# Side-chain changes in a minibinder for the glycosyltransferase YkoT

The binder covered a broad surface of the bacterial glycosyltransferase YkoT: hydrophobic helix faces, a neighbouring patch of polar and charged residues, and the edge of a β-strand. In the 63-residue starting design, two helices lay across the first two regions and a strand paired with the third.

Target sequence: MPDDVFIIIPCYNETAVIRQTVKQLLPLGHQLVIVDDGSTQSPWPQLQDLPVHFLRHPVNLGQGAALQTGMDYAKARLARAVIHFDADGQHDAGDIPRFLAALDDGADVVIGSRFLRPEDVKRIPVTKRWLLQAARIVNGLFTRVWLSDAHNGFRALNRKALDKIRLAENRMAHATEIIAQIRTHRLVIRELPTAIGYSDYARAKGQKWYHAFNILIDLILNKIL

Starting binder: MSEAIVIFDTIVQHFLRNPDPFTEEALKELERLIRLSLEDHKKRKYPRYEYTLPTKDGVYYFN

The two are predicted to dock like this:
């Protein structure tokens, strides 16, 4: 009997790490669905000897689109639950049993949170920590659902959530879209603590922040409002 | 979903995911992704593509 839990791994130009990520997931015994979102070089040669489902978009559509493609595929194969798991090695496969247990215990959606382990939080650069806090506030004001780590891509959805959530945002706004739909459909959400794998790279670039800020302001003023 | 949220989420992910988010190349990519995200937001329609079963090489292709 094939397993009915599907792990959806959106992939765009992640060929250096995708095989390692998949091999860490294989021992769990769940169905693995790699969605290659139009990578410049297909990761299939690195995966063809592994027992995975491999889906390929003809062009890059965005992570939200790749996740929805994987969710549609899993639904057609009678999934009882799906896991969103990024290809880039930031998530711990060992957390998946805890996510599934939380679904069994009444949650419809489980989202990982990097902010629920205080010792791990101090490894996040201060500038990124402030960015995450601002994102949490903005997301909470928009969705009226208050999460500690709203932009975490590590998620579990049971069949009820899988049936009700539909991602229309192709790219990164799907993160807020999911949370808004959790509220709209009155789904039960829980956060579980997850590990942080983070580089402390960006905080040393004060002059670059000034230039980037000017570019972002110009983009906002010229393009949206 | 407002355009402002689309832009904000794109910016947040850019700075969270990129180890060097301030290079000229990274900032050009951010600008491109914001434009693409706003265009896609205006055209939020499904289906995007229909997929098929895997070929002999084990790859699922979309039509």
């Amino acid at each position: 009997m094939p397993d009915d839990v599907f792990i959806i791994i959106p992939c765009y130009n992640e060929t250096a790490v995708i095989r390692q990520t998949v091999k860490q997931l294989l021992p769990l015994g769940h169905q693995l669905v790699i969605v290659d979102d139009g990578s410049t070089q297909s990761p299939w040669p690195q995966l063809q000897d592994l027992p995975v489902h491999f889906l390929r978009h003809p062009v890059n559509l965005g992570q939200g689109a790749a996740l929805q493609t994987g969710m549609d595929y899993a639904k057609a194969r009678l999934a009882r639950a799906v896991i969103h798991f990024d290809a880039d090695g930031q998530h711990d496969a060992g957390d998946i049993p805890r996510f599934l247990a939380a679904l069994d215990d009444g949650a419809d959606v489980v989202i990982g949170s990097r902010f629920l382990r205080p010792e791990d939080v101090k490894r996040i650069p201060v500038t990124k920590r402030w960015l995450l806090q601002a994102a949490r506030i903005v997301n909470g004001l928009f969705t009226r659902v208050w999460l500690s780590d709203a932009h975490n891509g590590f998620r579990a959805l049971n069949r009820k959530a899988l049936d009700k959530i539909r991602l229309a945002e192709n790219r990164m706004a799907h993160a807020t879209e999911i949370i808004a739909q959790i509220r709209t459909h009155r789904l039960v959400i829980r956060e579980l603590p997850t590990a942080i794998g983070y580089s402390d790279y960006a905080r040393a670039k004060g002059q670059k922040w000034y230039h980037a800020f000017n570019i972002l302001i110009d983009l906002i003023l010229n393009k949206i409002l | 979903m407002s355009e402002a949220i689309v832009i904000f989420d794109t910016i947040v992910q850019h700075f969270l995911r990129n180890p060097d988010p301030f290079t000229e190349e990274a900032l050009k990519e951010l600008e491109r992704l914001i434009r693409l995200s706003l265009e896609d937001h205006k055209k939020r329609k499904y289906p995007r593509y229909e997929y098929t079963l895997p070929t002999k090489d084990g790859v699922y292709y979309f039509n």

All structures and binding effects described here were computed, and none was measured at the bench. Each mutant was built on the current lead, the best design up to that point.

## F22G

Binder F22, in the loop between the helices, rested against target K208, W209 and A212. With glycine there, computed binding went down sharply. The mutant could not be placed reliably, probably because glycine removed a large hydrophobic surface and loosened the loop.

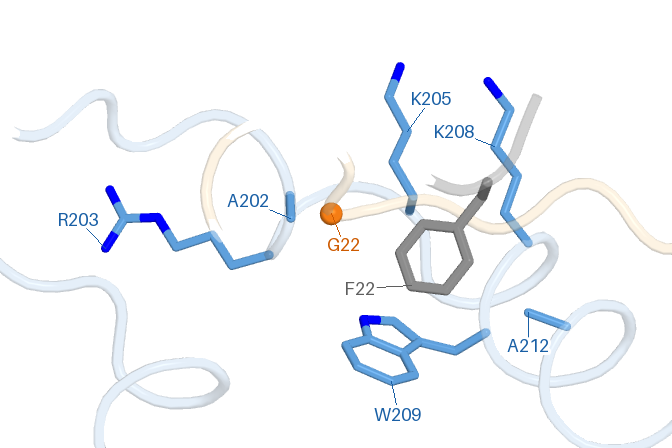
F22G laid onto the earlier pose, with the old side chain in gray, the new residue in orange and target residues including K208, W209 and A212 in blue. In every panel, a dashed line is a polar contact in that particular model; the description keeps to bonds found in a majority of the models.

## F15Y/E31P

In the first helix, binder F15 touched target L131 and W209 and hydrogen-bonded to K128 through its backbone. Binder E31 only grazed target L219. The pair was predicted to destabilize the complex greatly, and no trustworthy pose emerged. Proline may have disrupted the second helix, although the added hydroxyl could also have been costly.

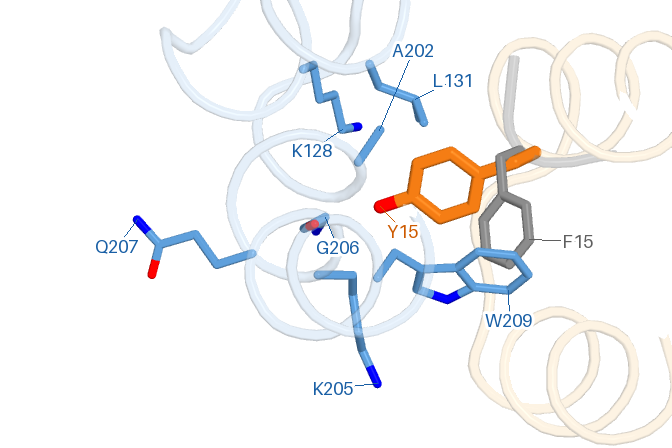
F15Y near target K128, L131 and W209.

## I11Y/I34L/S37Y

Binder I11, I34 and S37 met target L216, L219 and R171, respectively. Computed binding went down. The binder's placement became uncertain, so crowding by the two tyrosines remained only a possible explanation.

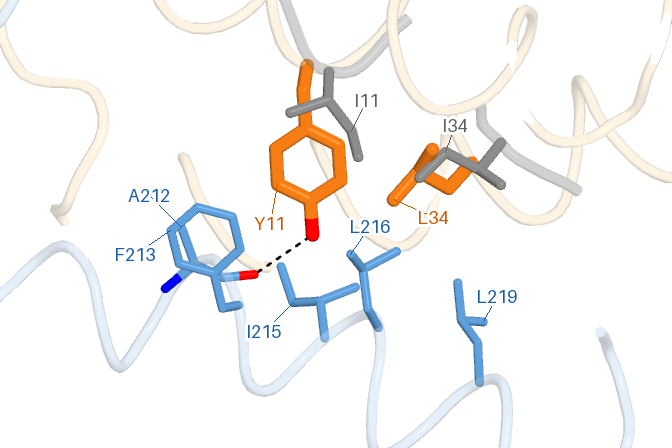
I11Y and I34L with target I215, L216 and L219.

## M1W/F8M

Binder M1 sat among target F142, E169, A173, T176 and E177, while binder F8 covered target A135 and V138. These changes were predicted to destabilize the complex, leaving no dependable pose. A rigid indole may have fitted poorly where methionine could bend, or position 8 may have needed its flat ring.

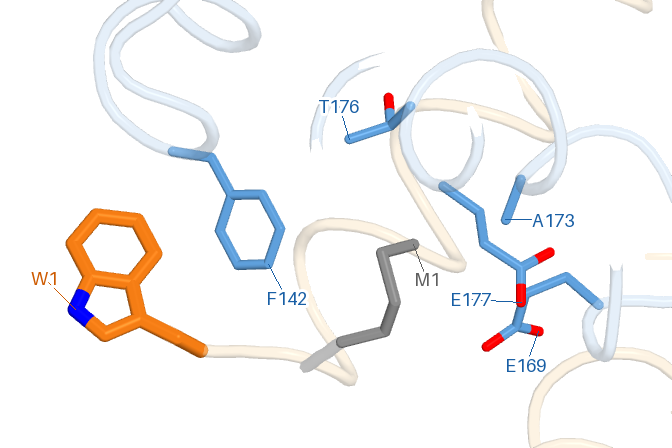
M1W overlaid on the earlier pose, among target F142, E169, A173, T176 and E177.

## Q13D/E50P

Binder Q13 hydrogen-bonded to the backbone of target H151 and touched M172, whereas binder E50, in a loop, had no steady partner. Computed binding went up, and this mutant became the current lead.

D13 kept only the contact with target M172, and P50 met target P58. The pose shifted, bringing binder Y49 against target H57, Y51 against target L55, and T52 into a hydrogen bond with the backbone of target R56. Binder R17 lost its salt bridge to target D86, and binder V59 left target W44. Proline may have organized the loop beside the target strand, but neither change was tested alone.

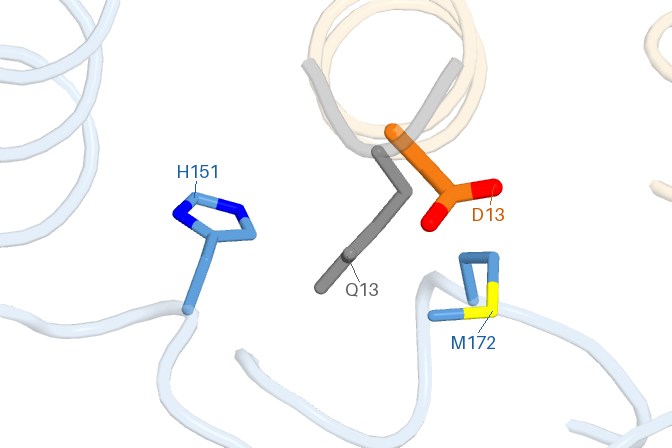
Q13D beside target H151 and M172.

## V6I/L36G/H41Y

Binder V6 touched target A173, L36 leaned on target R171, and H41 hydrogen-bonded to target E169. A large destabilization was predicted, with no reliable arrangement of the chains. Glycine could have weakened the second helix, and either larger side chain could have disturbed a close fit.

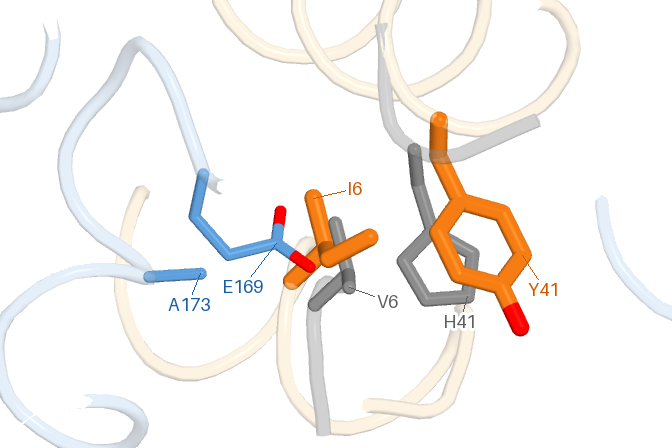
V6I and H41Y with target A173 and E169.

## I5W/D40T

Binder I5 lay against target F142 and T176. Binder D40 touched target N170 and formed a salt bridge with R171. Computed binding went down steeply, and the pose was unresolved. Tryptophan was plausibly too bulky for its site, while threonine gave up the charge needed for the bridge.

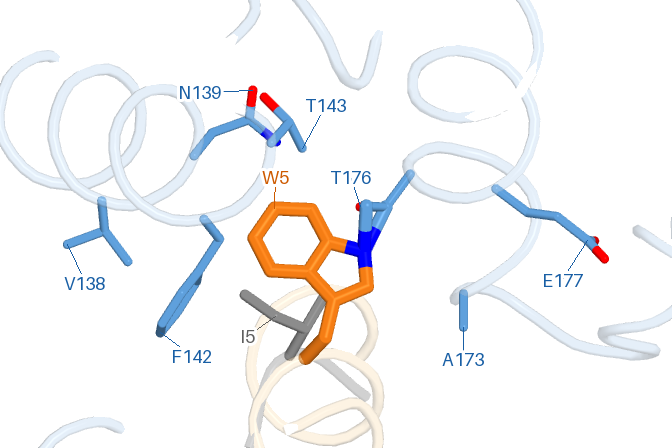
I5W near target V138, F142 and T176.

## V12W/F22E/Y46D

Binder V12 contacted target A135 and H151, and F22 contacted target W209 and A212. Binder Y46 hydrogen-bonded to target D72 and touched R166. The three changes were predicted to destabilize the complex severely. New contacts could not be assigned, but excess bulk at position 12 and a charge facing hydrophobic surface at position 22 were both likely burdens.

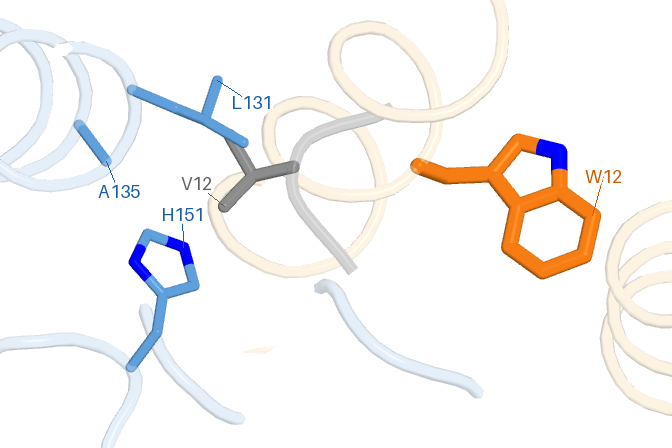
V12W superimposed on the earlier pose, with target L131, A135 and H151.

## M1Y/D40S/Y46W

Binder M1 nestled against target F142, E169, A173 and T176. Binder D40 paired with target R171, and Y46 bonded to target D72. Computed binding went down, and the binder had no well-defined position. A ring at position 1 may again have fitted badly, although the mutant also lacked the D40 charge and the Y46 hydroxyl.

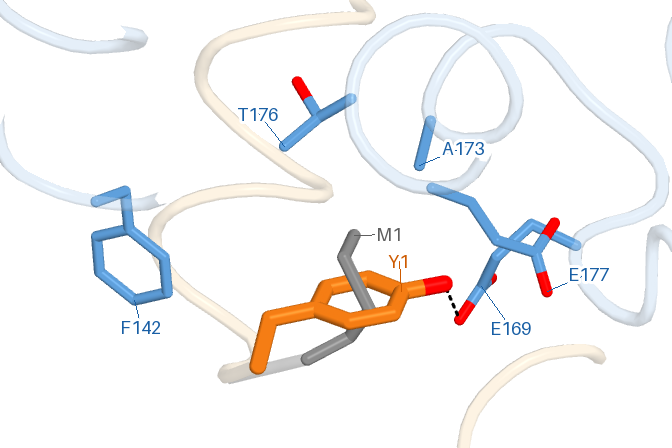
M1Y among target F142, E169, A173 and T176.

## D9N/P19D/K45E

Binder D9 hydrogen-bonded to target H151 and T176, while binder P19 and K45 merely brushed target R203 and A168. This combination was predicted to destabilize the complex.

N9 retained both hydrogen bonds, D19 skimmed target A202, and E45 had no lasting contact. Binder Y49 also lost target H57. These small differences did not clearly explain the result, though all three changes altered charge.

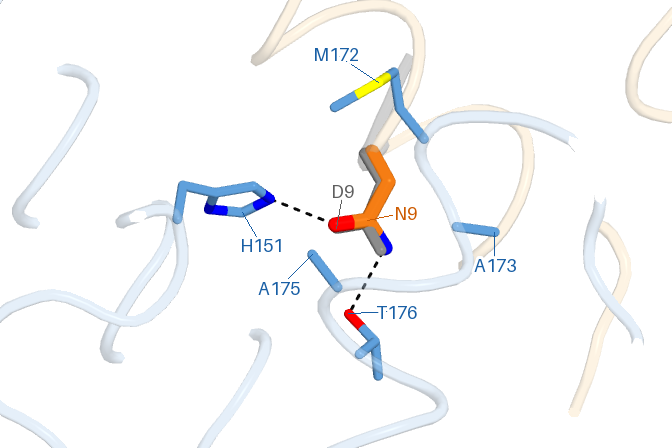
D9N with target H151, M172, A173 and T176.

## M1H/D9T/R44H

Binder M1 occupied its site beside target F142, D9 bonded to target H151 and T176, and R44 formed a salt bridge with target E169. Computed binding went far down, and no credible pose remained. Threonine may have been too short to keep both hydrogen bonds, and a mostly neutral histidine would be a poor substitute for arginine. The effect of H1 could not be separated from these.

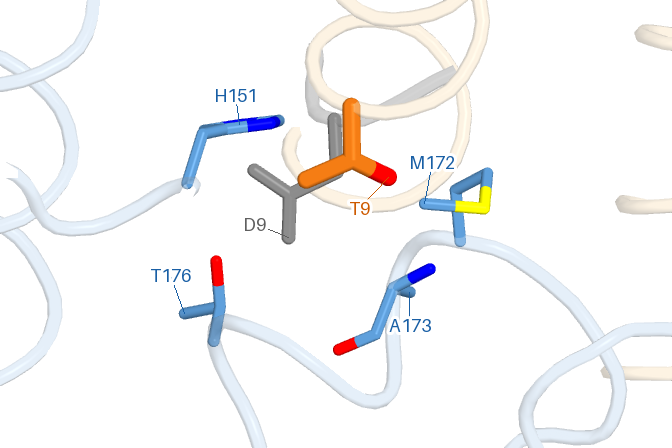
D9T beside target H151, M172, A173 and T176.

## F22Y/R44L/L53F

Binder F22 lay on target W209 and A212, R44 engaged target A168 and E169, and L53 lightly touched target F54 and L55. The prediction was a destabilized complex.

In a shifted pose, Y22 kept both partners and added target K208, but L44 and F53 made no steady contacts. Binder R17 regained target D86, while binder F15 lost target W209 and binder Y49 lost target H57 and A65. The missing salt bridge to target E169 was one plausible cause.

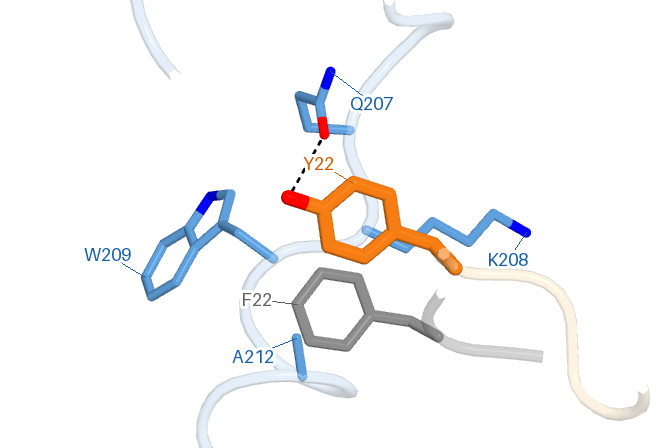
F22Y near target K208, W209 and A212.

## Y51S

Binder Y51, in the first strand, rested on target L55 and T69. Computed binding was essentially unchanged, and the current lead was kept.

S51 had no stable contact. As the pose moved, binder R48 reached target A65 and hydrogen-bonded to the backbones of target L167 and A168, while binder R44 and Y49 lost contacts. The gains may have offset the losses.

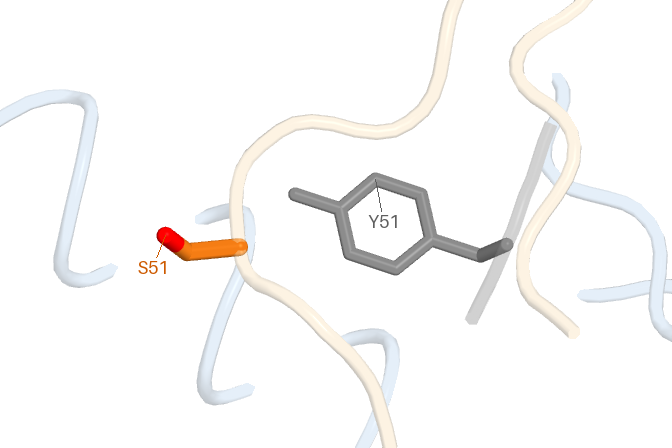
Y51S with the old binder laid onto the new pose and no target residue near enough to draw.

## P54I

Binder P54, also in the first strand, touched target W44 and F54. Isoleucine was predicted to stabilize the complex, and the change was carried forward.

I54 kept both contacts, added target R56 and formed a backbone-to-backbone hydrogen bond with target F54. Proline lacks an amide hydrogen, whereas isoleucine has one and favors β-structure, so better strand pairing was the likely reason. Elsewhere, binder E31 and I34 gained target L219 and binder L38 gained target K223, while binder R44, Y46 and Y49 each lost a contact.

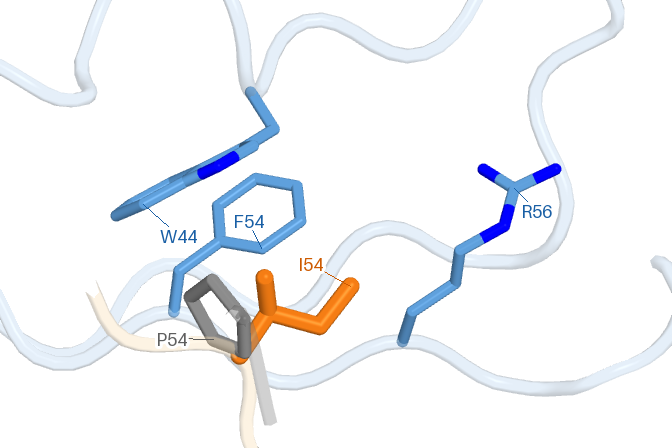
Binder P54I with target W44, F54 and R56.

## F8Y/L16V/N18G

Binder F8 covered target A135 and V138. Binder L16 touched target L131 and L132, with a backbone hydrogen bond to K128, and binder N18 just reached target A202. Computed binding went down by a wide margin, without a reliable pose. The hydroxyl may have been unwelcome on a nonpolar patch, and valine offered less reach and lower helix propensity than leucine.

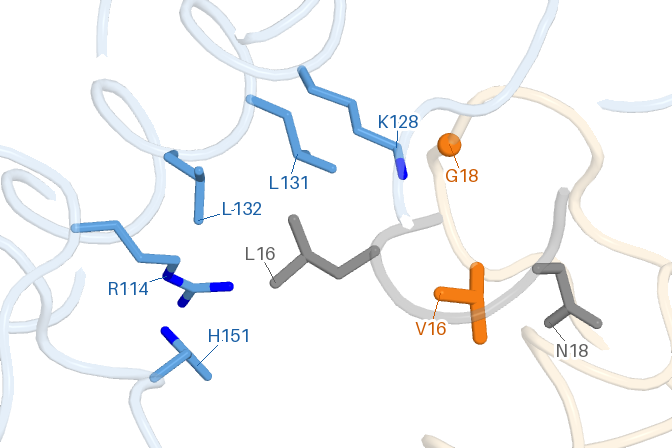
L16V and N18G laid onto the earlier pose, near target R114, K128, L131 and L132.

## I5Q

Binder I5 sat against target F142 and T176. Glutamine alone was predicted to destabilize the complex.

Q5 kept both neighbours and even hydrogen-bonded to target T176, but binder D9 lost its packing against target H151 and binder E31 lost target L219. The new bond probably did not repay the cost of burying a polar amide. Together with the earlier tryptophan mutant, this suggested a site suited to a medium-sized hydrophobic residue.

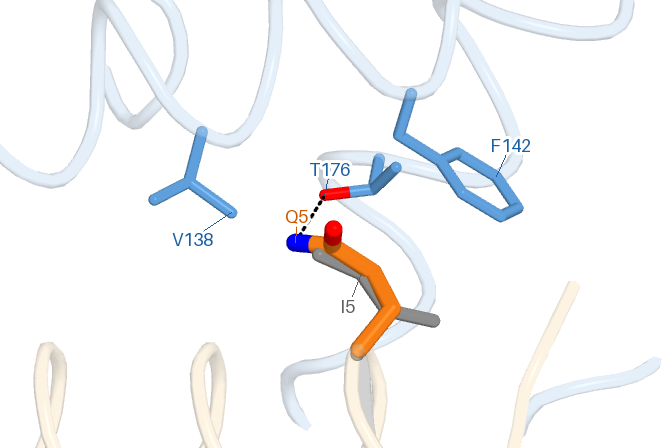
I5Q beside target V138, F142 and T176.

## R48P/Y49H/T52K

Binder R48 made a glancing contact with target R166, Y49 touched target L61, and T52 paired through its backbone with target R56. Computed binding went up, making this mutant the current lead.

H49 kept target L61, added A65 and hydrogen-bonded to N170, while P48 only grazed target D72. K52 preserved the backbone bond despite placing its positive charge near target R56. Along the first helix, binder D9 gained target M172, M1 lost target A173, and L16 exchanged target L131 for R114. The backbone bond to target K128 passed from binder L16 to F15. A stiffer loop and the histidine's bond may have outweighed the repulsion, but no single change was isolated.

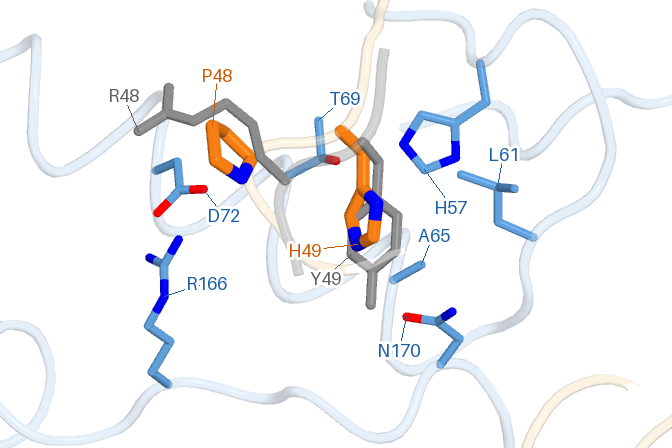
Y49H and R48P with target L61, A65, D72, R166 and N170.

## The resulting design and what the predictions favored

The best design overall carried Q13D/R48P/Y49H/E50P/T52K/P54I. Its computed binding was far above that of the start, and its interface was predicted with confidence.

Final binder: MSEAIVIFDTIVDHFLRNPDPFTEEALKELERLIRLSLEDHKKRKYPPHPYKLITKDGVYYFN

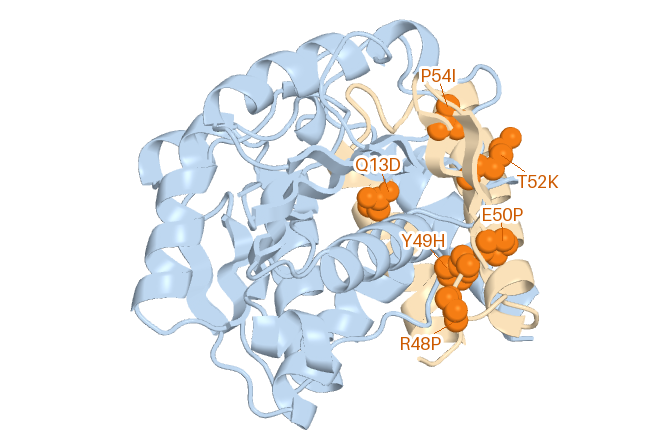
The whole final complex, with the target in pale blue, the binder in pale orange and side chains that differ from the start as orange spheres.

On the target's helices, the predictions favored closely fitted hydrophobic side chains: binder M1 and I5 against target F142, F8 and V12 around target A135, F15 and L16 along target L131 and L132, and an aromatic residue at binder position 22 against target W209. They also favored keeping the polar links from binder D9 to target H151 and T176, and from binder H41 and R44 to target E169. Among these binder positions, only 5 and 22 were tested singly, so support for the others was less direct.

Most retained changes fell in binder positions 48 to 54. There the predictions favored prolines in the loop, a histidine reaching target N170, and a hydrophobic strand residue at position 54 able to pair with the backbone of target F54. The ring at binder position 51 appeared dispensable.

The predictions argued against stripping the side chain from binder position 22 or placing a polar one at position 5. With less certainty, they also disfavored rings at positions 1, 5 and 12, glycine or proline within the second helix, and loss of the charged partners for target E169 and R171.